# Substitutions in a minibinder against 7,8-dihydroneopterin aldolase

The target is 7,8-dihydroneopterin aldolase from Halothiobacillus.

Target sequence: MSAKLSTADDWDWIVIDQLEFDAIIGIYPHEREQVQPLRVDLRLGVEPIHAAVQSDDISTTVDYQRVCETVMALAQSGQFNLVETLAQRCADALFAAFPIQAIQLSVSKPLALPYTRGVGVEIFRRRPVVEFEL

Starting binder sequence: SRYRIPVPSARAREITQEFVREAAKAKTMAEVEAAVAKLFRALSKENVSKEYMKEVNTIIDTFREHIRRQQ

Predicted structure:
């Protein structure tokens, strides 16, 4: 049986709000030498959560603690120049490591500019698709 | 016809999670490559798709690039 592509209307969403940690990020010399706070918000699209509701068992859903650990590990080891790069690499790792169909992800530097509450990027990505001709 | 790359087995996902944790602690290319070798050995037992391996290689390259920038 071939699987049909689901859409955003079909998914349930796991929410992680305001994951905060320190990391090296940015292109300026002071940013390369000192950590700064990052704030990450995630929405993870999953197939409807019927199995988790039926079993009440963590093994049947996405473990959001492990998601947070994965994001922090990547950000803190990567020392990326751009928040855009960090965001894309987080999406890549999360699709490979977790059973998710879509990711909405924002990465911000809350202290980068004194007259903002933060600057950064927000991305939306669907799990990659493969096309082939019949 | 289009399809999403299949979600890998729970075991393959766990192996990939462990790789990320190990590679994040690596301080040398040798340590990254040791983690990569462990990852490939473990994934070879899981019959993962070619498409999944492309995703894994992207993650591996992220950690290799990080180490190269520090040298």

All structures and effects on binding are computed rather than measured, and they may be mistaken.

## 1. Tyrosine 52 to aspartate

Binder Tyr52, in helix 3, rests against target Ala96 and hydrogen-bonds to its backbone. Substitution with aspartate is predicted to be damaging, so the starting design remains the running best. Asp52 keeps no stable contact, and the binder docks differently. A short carboxylate probably cannot replace either the ring's packing surface or its hydroxyl donor.

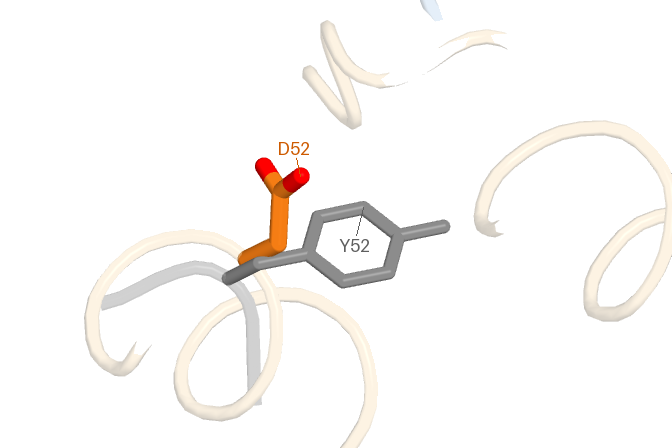
Tyrosine 52 to aspartate, with the old binder overlaid on the new pose, the old side chain gray and the new one orange; target residues, blue in close-ups, are too distant to appear here. The close-ups each come from a single predicted structure, whose polar contacts are dashed; the discussion ignores those that don't recur across predictions.

## 2. Phenylalanine 40 to leucine

Phe40, in binder helix 2, has no lasting contact with the target. Leucine here is predicted to be advantageous, and this mutant becomes the running best.

Leu40 does not engage the target either, but contacts shift elsewhere. Target Phe80 now meets binder His66 instead of Thr62, and the backbone of target Ser77 bonds to binder Gln70 instead of His66. Binder Arg2 gains contact with target Val129, while binder Tyr3 loses its packing against target Val130. The benefit is presumably indirect, perhaps through repacking of the binder's helices.

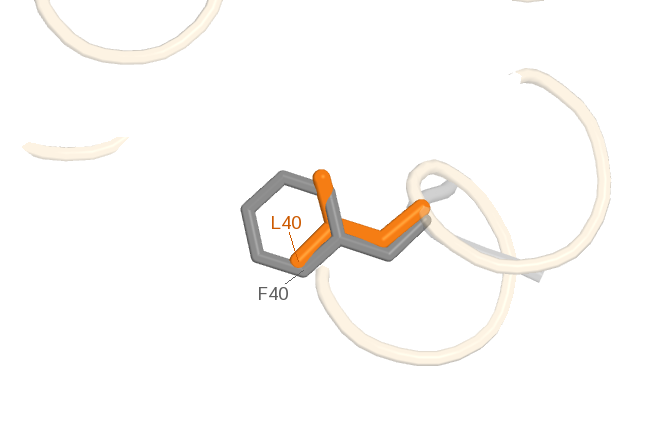
Phenylalanine 40 to leucine, with no target residue near enough to be shown.

## 3. Isoleucine 59 to valine

In helix 3, binder Ile59 lies against target Asp92 and Ala93. Shortening it to valine is predicted to be advantageous, and the substitution is carried forward with Leu40. Val59 touches only Ala93. The smaller side chain may fit the target helix more comfortably, without pressing a nonpolar group against the aspartate.

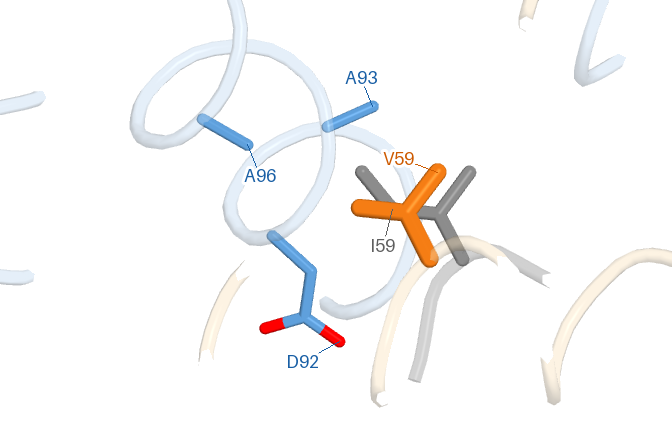
Isoleucine 59 to valine, beside target Asp92, Ala93 and Ala96.

## 4. Threonine 62 to leucine

Binder Thr62, a turn further along helix 3, contacts target Arg89. The substitution to leucine is predicted to be severely damaging and is not kept. Leu62 still meets Arg89, so the contacts alone do not explain the result. The site may need a smaller or more polar side chain.

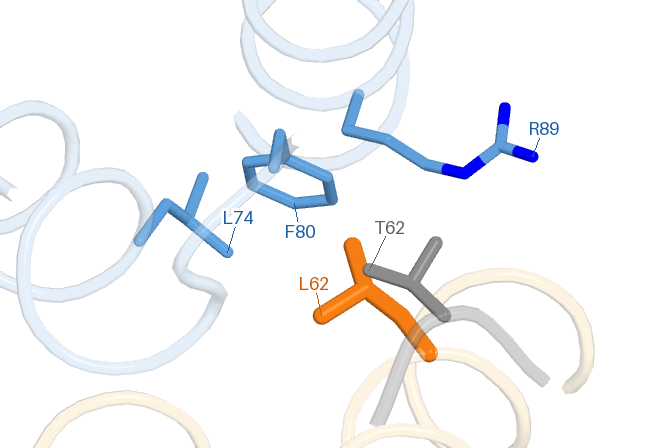
Threonine 62 to leucine, with target Leu74, Phe80 and Arg89.

## 5. Threonine 16 to glutamate

Thr16, in binder helix 1, sits against target Ala96 and Ala97. Glutamate is predicted to be highly damaging, leaving the running best unchanged. The mutant cannot be placed reliably on the target. A likely reason is that the alanines offer neither room for a longer side chain nor a partner for its charge.

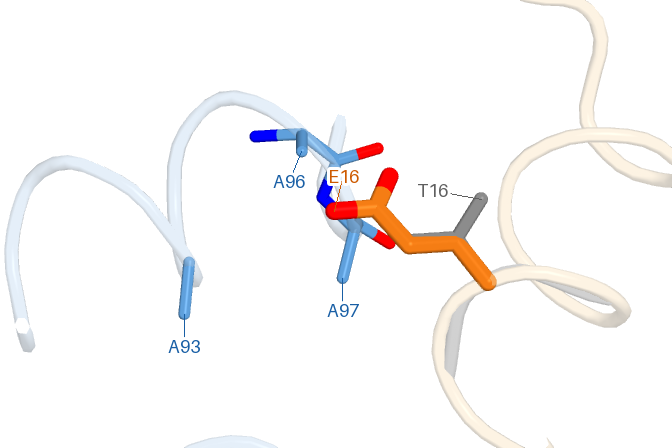
Threonine 16 to glutamate, with the mutant overlaid on the earlier pose near target Ala93, Ala96 and Ala97.

## 6. Glutamate 55 to asparagine

Binder Glu55, in helix 3, forms a salt bridge with target Arg127. Replacing it with asparagine is predicted to be severely damaging, and the mutant is set aside. Its binding geometry is too uncertain to assign contacts. The short, neutral amide plausibly gives up the ion pair while supplying nothing in its place.

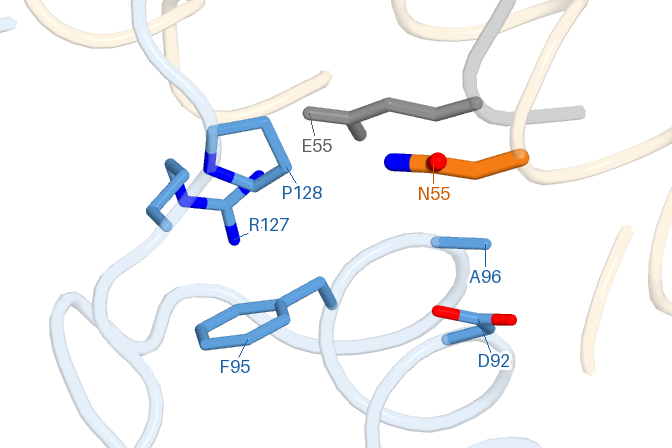
Glutamate 55 to asparagine, among target Asp92, Phe95, Ala96, Arg127 and Pro128.

## 7. Threonine 62 to tryptophan

This mutant puts tryptophan in place of binder Thr62, the helix 3 neighbour of target Arg89. The effect is predicted to be strongly damaging, so threonine stays.

Trp62 retains the Arg89 contact and hydrogen-bonds to target Asp92, while binder Val20 and Val59 gain contacts with target Leu74 and Asp92, respectively. However, binder His66 no longer rests against target Ser77, and binder Arg69 loses its bond to the backbone of target Gly78. Together with the leucine result, this suggests that bulk here disturbs the seating of helix 3, even when it adds contacts.

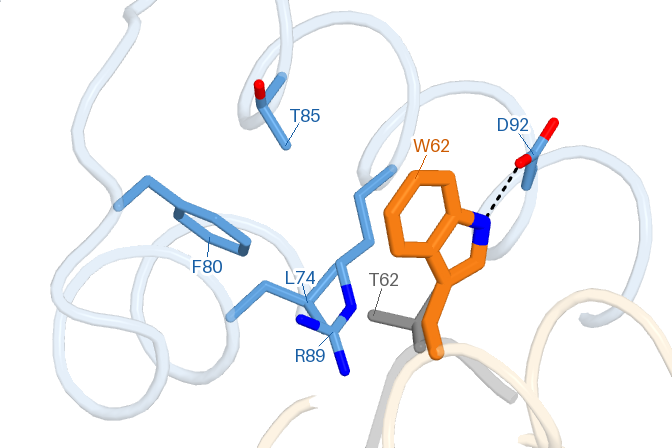
Threonine 62 to tryptophan, with target Leu74, Phe80, Thr85, Arg89 and Asp92.

## 8. Glutamate 55 to leucine

Leucine replaces binder Glu55, the helix 3 residue paired with target Arg127. This substitution is predicted to be advantageous and joins Leu40 and Val59 in the running best.

Leu55 nestles against target Phe95, Ala96 and Pro128. The backbone of binder Pro6 now bonds to target Arg127, and binder Glu51 reaches target Val130, although binder His66 loses its packing against target Ser77. The surroundings of position 55 are largely nonpolar, so hydrophobic packing probably more than repays the lost salt bridge, which asparagine could not do.

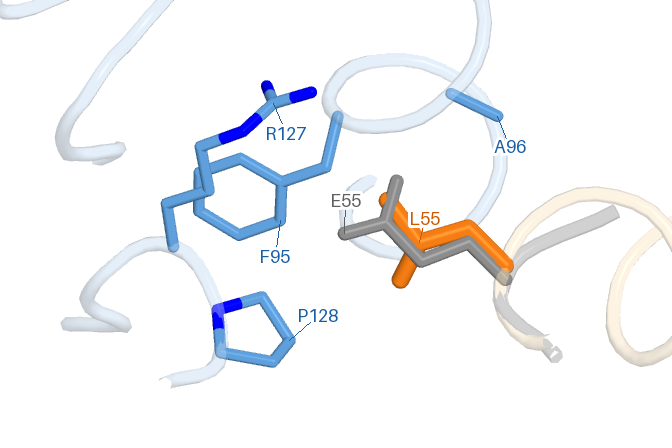
Glutamate 55 to leucine, beside target Phe95, Ala96, Arg127 and Pro128.

## 9. Arginine 2 to lysine

Arg2, in the binder's N-terminal strand, lies along target Glu131 and forms a salt bridge with it. Lysine is predicted to be tolerated, with essentially no change, and the running best keeps arginine. Lys2 touches target Val129 and Glu131 without a salt bridge, and binder His66 loses its hydrogen bond to target Ser77. Retaining a positive charge near Glu131 may be sufficient.

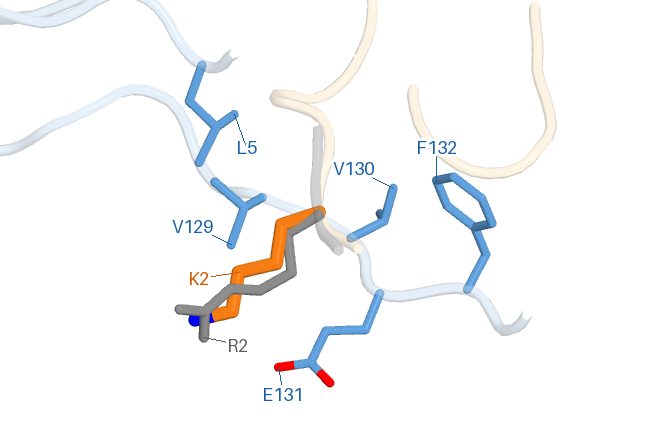
Arginine 2 to lysine, with target Leu5, Val129, Val130, Glu131 and Phe132.

## 10. Threonine 62 to leucine, alongside Leu55

Binder Thr62 still contacts target Arg89 in the running best, which now carries Leu55. In this background, leucine at position 62 is again predicted to be severely damaging and is dropped.

Leu62 reaches target Leu74 as well as Arg89. Binder His66 trades its hydrogen bond to target Ser77 and its contact with Phe80 for bonds to the backbone of Ser77 and Gly78, and binder Val7 parts from target Arg127. The repeated result supports the inference that this position has little room for a larger residue.

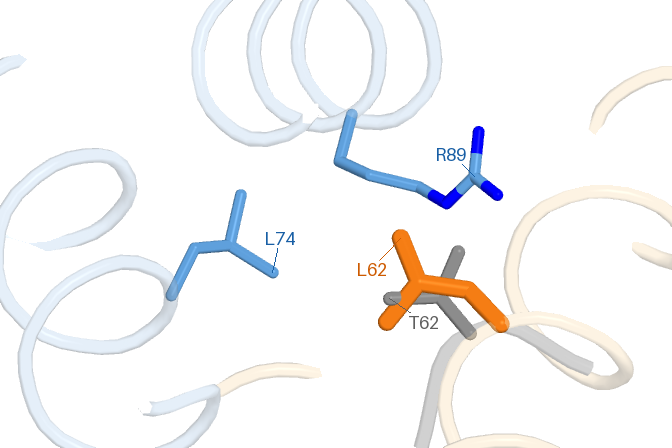
Threonine 62 to leucine, next to target Leu74 and Arg89.

## 11. Phenylalanine 63 to histidine

Binder Phe63, in helix 3, leans against target Leu74. A change to histidine is predicted to be damaging, and phenylalanine is retained. His63 only grazes Leu74, which binder Val20 now contacts. Binder His66 loses its interactions with target Ser77 and Phe80, as does binder Val7 with target Arg127. The smaller, more polar ring probably covers the leucine less well.

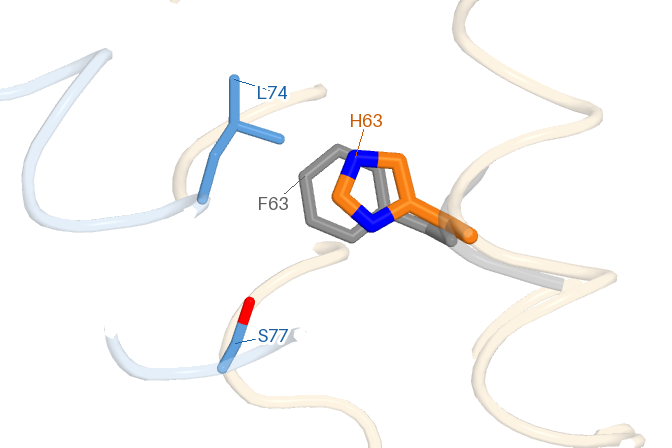
Phenylalanine 63 to histidine, near target Leu74 and Ser77.

## 12. Arginine 2 to glutamine

Here glutamine replaces binder Arg2, the strand residue that pairs with target Glu131. The substitution is predicted to be damaging and is not carried forward. Like lysine, Gln2 touches target Val129 and Glu131, and the bond from binder His66 to target Ser77 disappears. Because the lysine and glutamine mutants make the same contacts, loss of the positive charge is the likeliest cause.

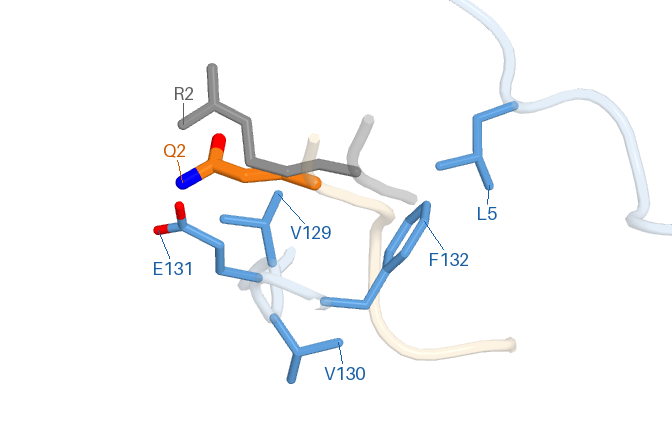
Arginine 2 to glutamine, with target Leu5, Val129, Val130, Glu131 and Phe132.

## 13. Alanine 24 to glutamate

Ala24, in binder helix 1, meets target Ala73. Introducing glutamate is predicted to be highly damaging, so the running best stands. The binder adopts another pose, in which Glu24 forms a salt bridge with target Arg89, touches Asp92, Ala93 and Ala96, and bonds to the Ala93 backbone. The close approach between the original alanines probably cannot accommodate a long, charged side chain.

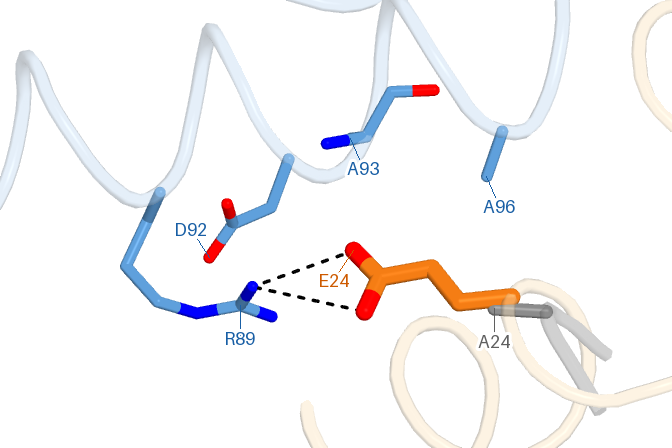
Alanine 24 to glutamate, with the old binder overlaid on the new pose beside target Arg89, Asp92, Ala93 and Ala96.

## 14. Arginine 4 to tryptophan

Arg4, in the binder's strand, contacts target Leu5, Trp11, Arg126 and Arg127 and hydrogen-bonds to the backbone of Ser6 and Arg127. Its charge lies close to the like charge of Arg126. Tryptophan is predicted to be damaging, and arginine remains.

Trp4 touches target Leu5, Arg126, Arg127 and Val129 and bonds to Ser6, but the Trp11 contact and the bonds to the target backbone are gone. Those interactions appear to be worth more than relief from charge repulsion.

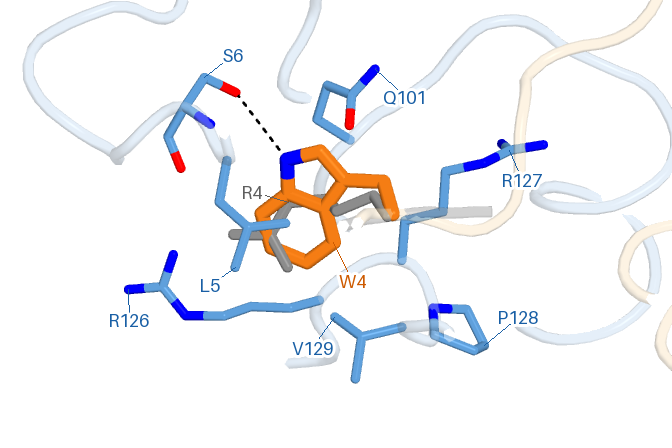
Arginine 4 to tryptophan, among target residues including Leu5, Ser6, Arg126, Arg127 and Val129.

## 15. Valine 7 to leucine

Binder Val7, in the loop after the strand, touches target Pro99 and Arg127. Leucine is predicted to be strongly damaging and is not adopted. Leu7 keeps the same partners, but binder Arg4 and Pro6 lose their hydrogen bonds with target Arg127, and binder Leu55 loses contact with target Phe95. The longer side chain may push the loop out of position and so disturb its neighbours.

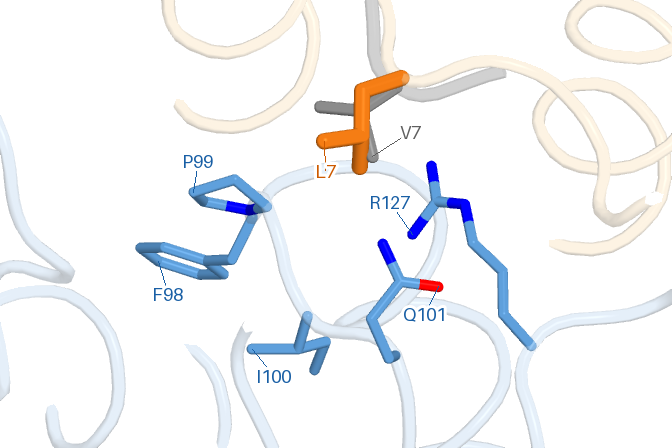
Valine 7 to leucine, with target Phe98, Pro99, Ile100, Gln101 and Arg127.

## 16. Valine 7 to arginine

Arginine takes the place of the same binder loop residue, which rests against target Pro99 and Arg127. This is predicted to be severely damaging, so Val7 is kept. No dependable arrangement of the complex emerges. Excess length would account for both substitutions at this position, and repulsion from target Arg127 may add to the cost here.

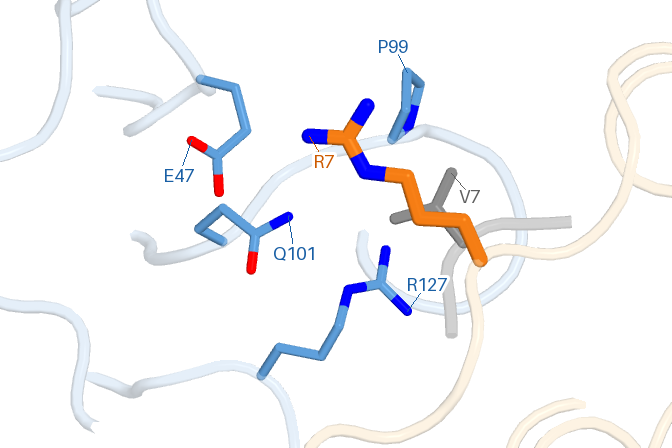
Valine 7 to arginine, near target Glu47, Pro99, Gln101 and Arg127.

## 17. Glutamine 70 to asparagine

At the end of helix 3, binder Gln70 hydrogen-bonds to the backbone of target Ser77. Asparagine is predicted to be tolerated, a neutral result that leaves the running best as it is. Asn70 merely brushes target Ser77, Gly78 and Gln79, and binder Val7 loses contact with target Arg127. The hydrogen bond at this edge of the interface seems to contribute little.

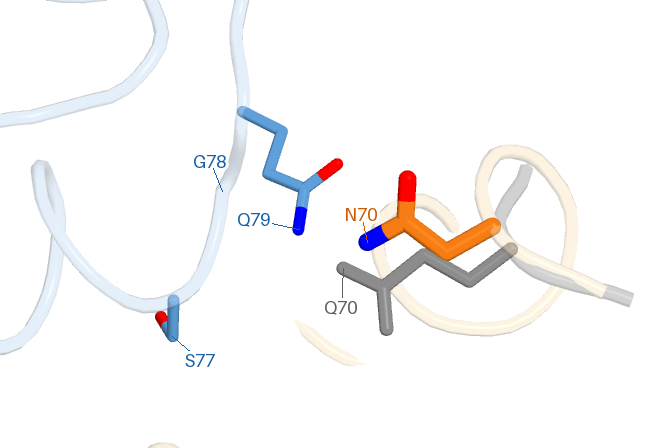
Glutamine 70 to asparagine, beside target Ser77, Gly78 and Gln79.

## The final design and what the predictions favor

The overall best design combines phenylalanine 40 to leucine, isoleucine 59 to valine and glutamate 55 to leucine. Together they are predicted to be strongly advantageous relative to the start, and the interface is modelled with confidence.

Final binder sequence: SRYRIPVPSARAREITQEFVREAAKAKTMAEVEAAVAKLLRALSKENVSKEYMKLVNTVIDTFREHIRRQQ

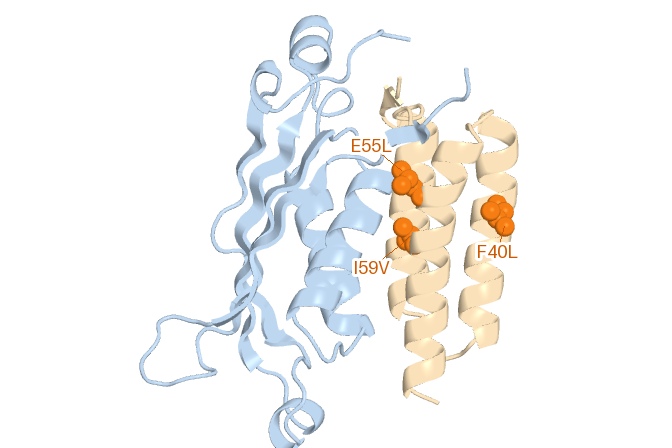
The final complex, with the target pale blue, the binder pale orange and the substituted side chains Leu40, Leu55 and Val59 as orange spheres.

The predictions favor a binder whose N-terminal segment pairs with the target's C-terminal stretch, through backbone hydrogen bonds from binder Tyr3 and Ile5 to target Val130 and Pro128. Along this segment they prefer a positive residue at position 2 near target Glu131, arginine at 4 for its bonds to the target backbone, and a compact valine at 7 against target Pro99.

Against the target's helices, they favor mostly nonpolar side chains of closely matched size. Binder Leu55 covers target Phe95, Ala96 and Pro128, binder Val59 fits target Ala93, and the rings of binder Tyr52 and Phe63 meet target Ala96 and Leu74, respectively. Small, uncharged residues are preferred at binder positions 16, 24 and 62. Leu40 appears to help indirectly, while position 70 accepts either glutamine or asparagine.

The predictions argue against acidic residues facing the target's alanines at binder positions 16, 24 and 52, larger side chains at 7 and 62, tryptophan at 4, loss of charge at 2, and smaller polar replacements at 55 and 63. Added contacts alone do not make a substitution favorable, particularly when existing ones are displaced.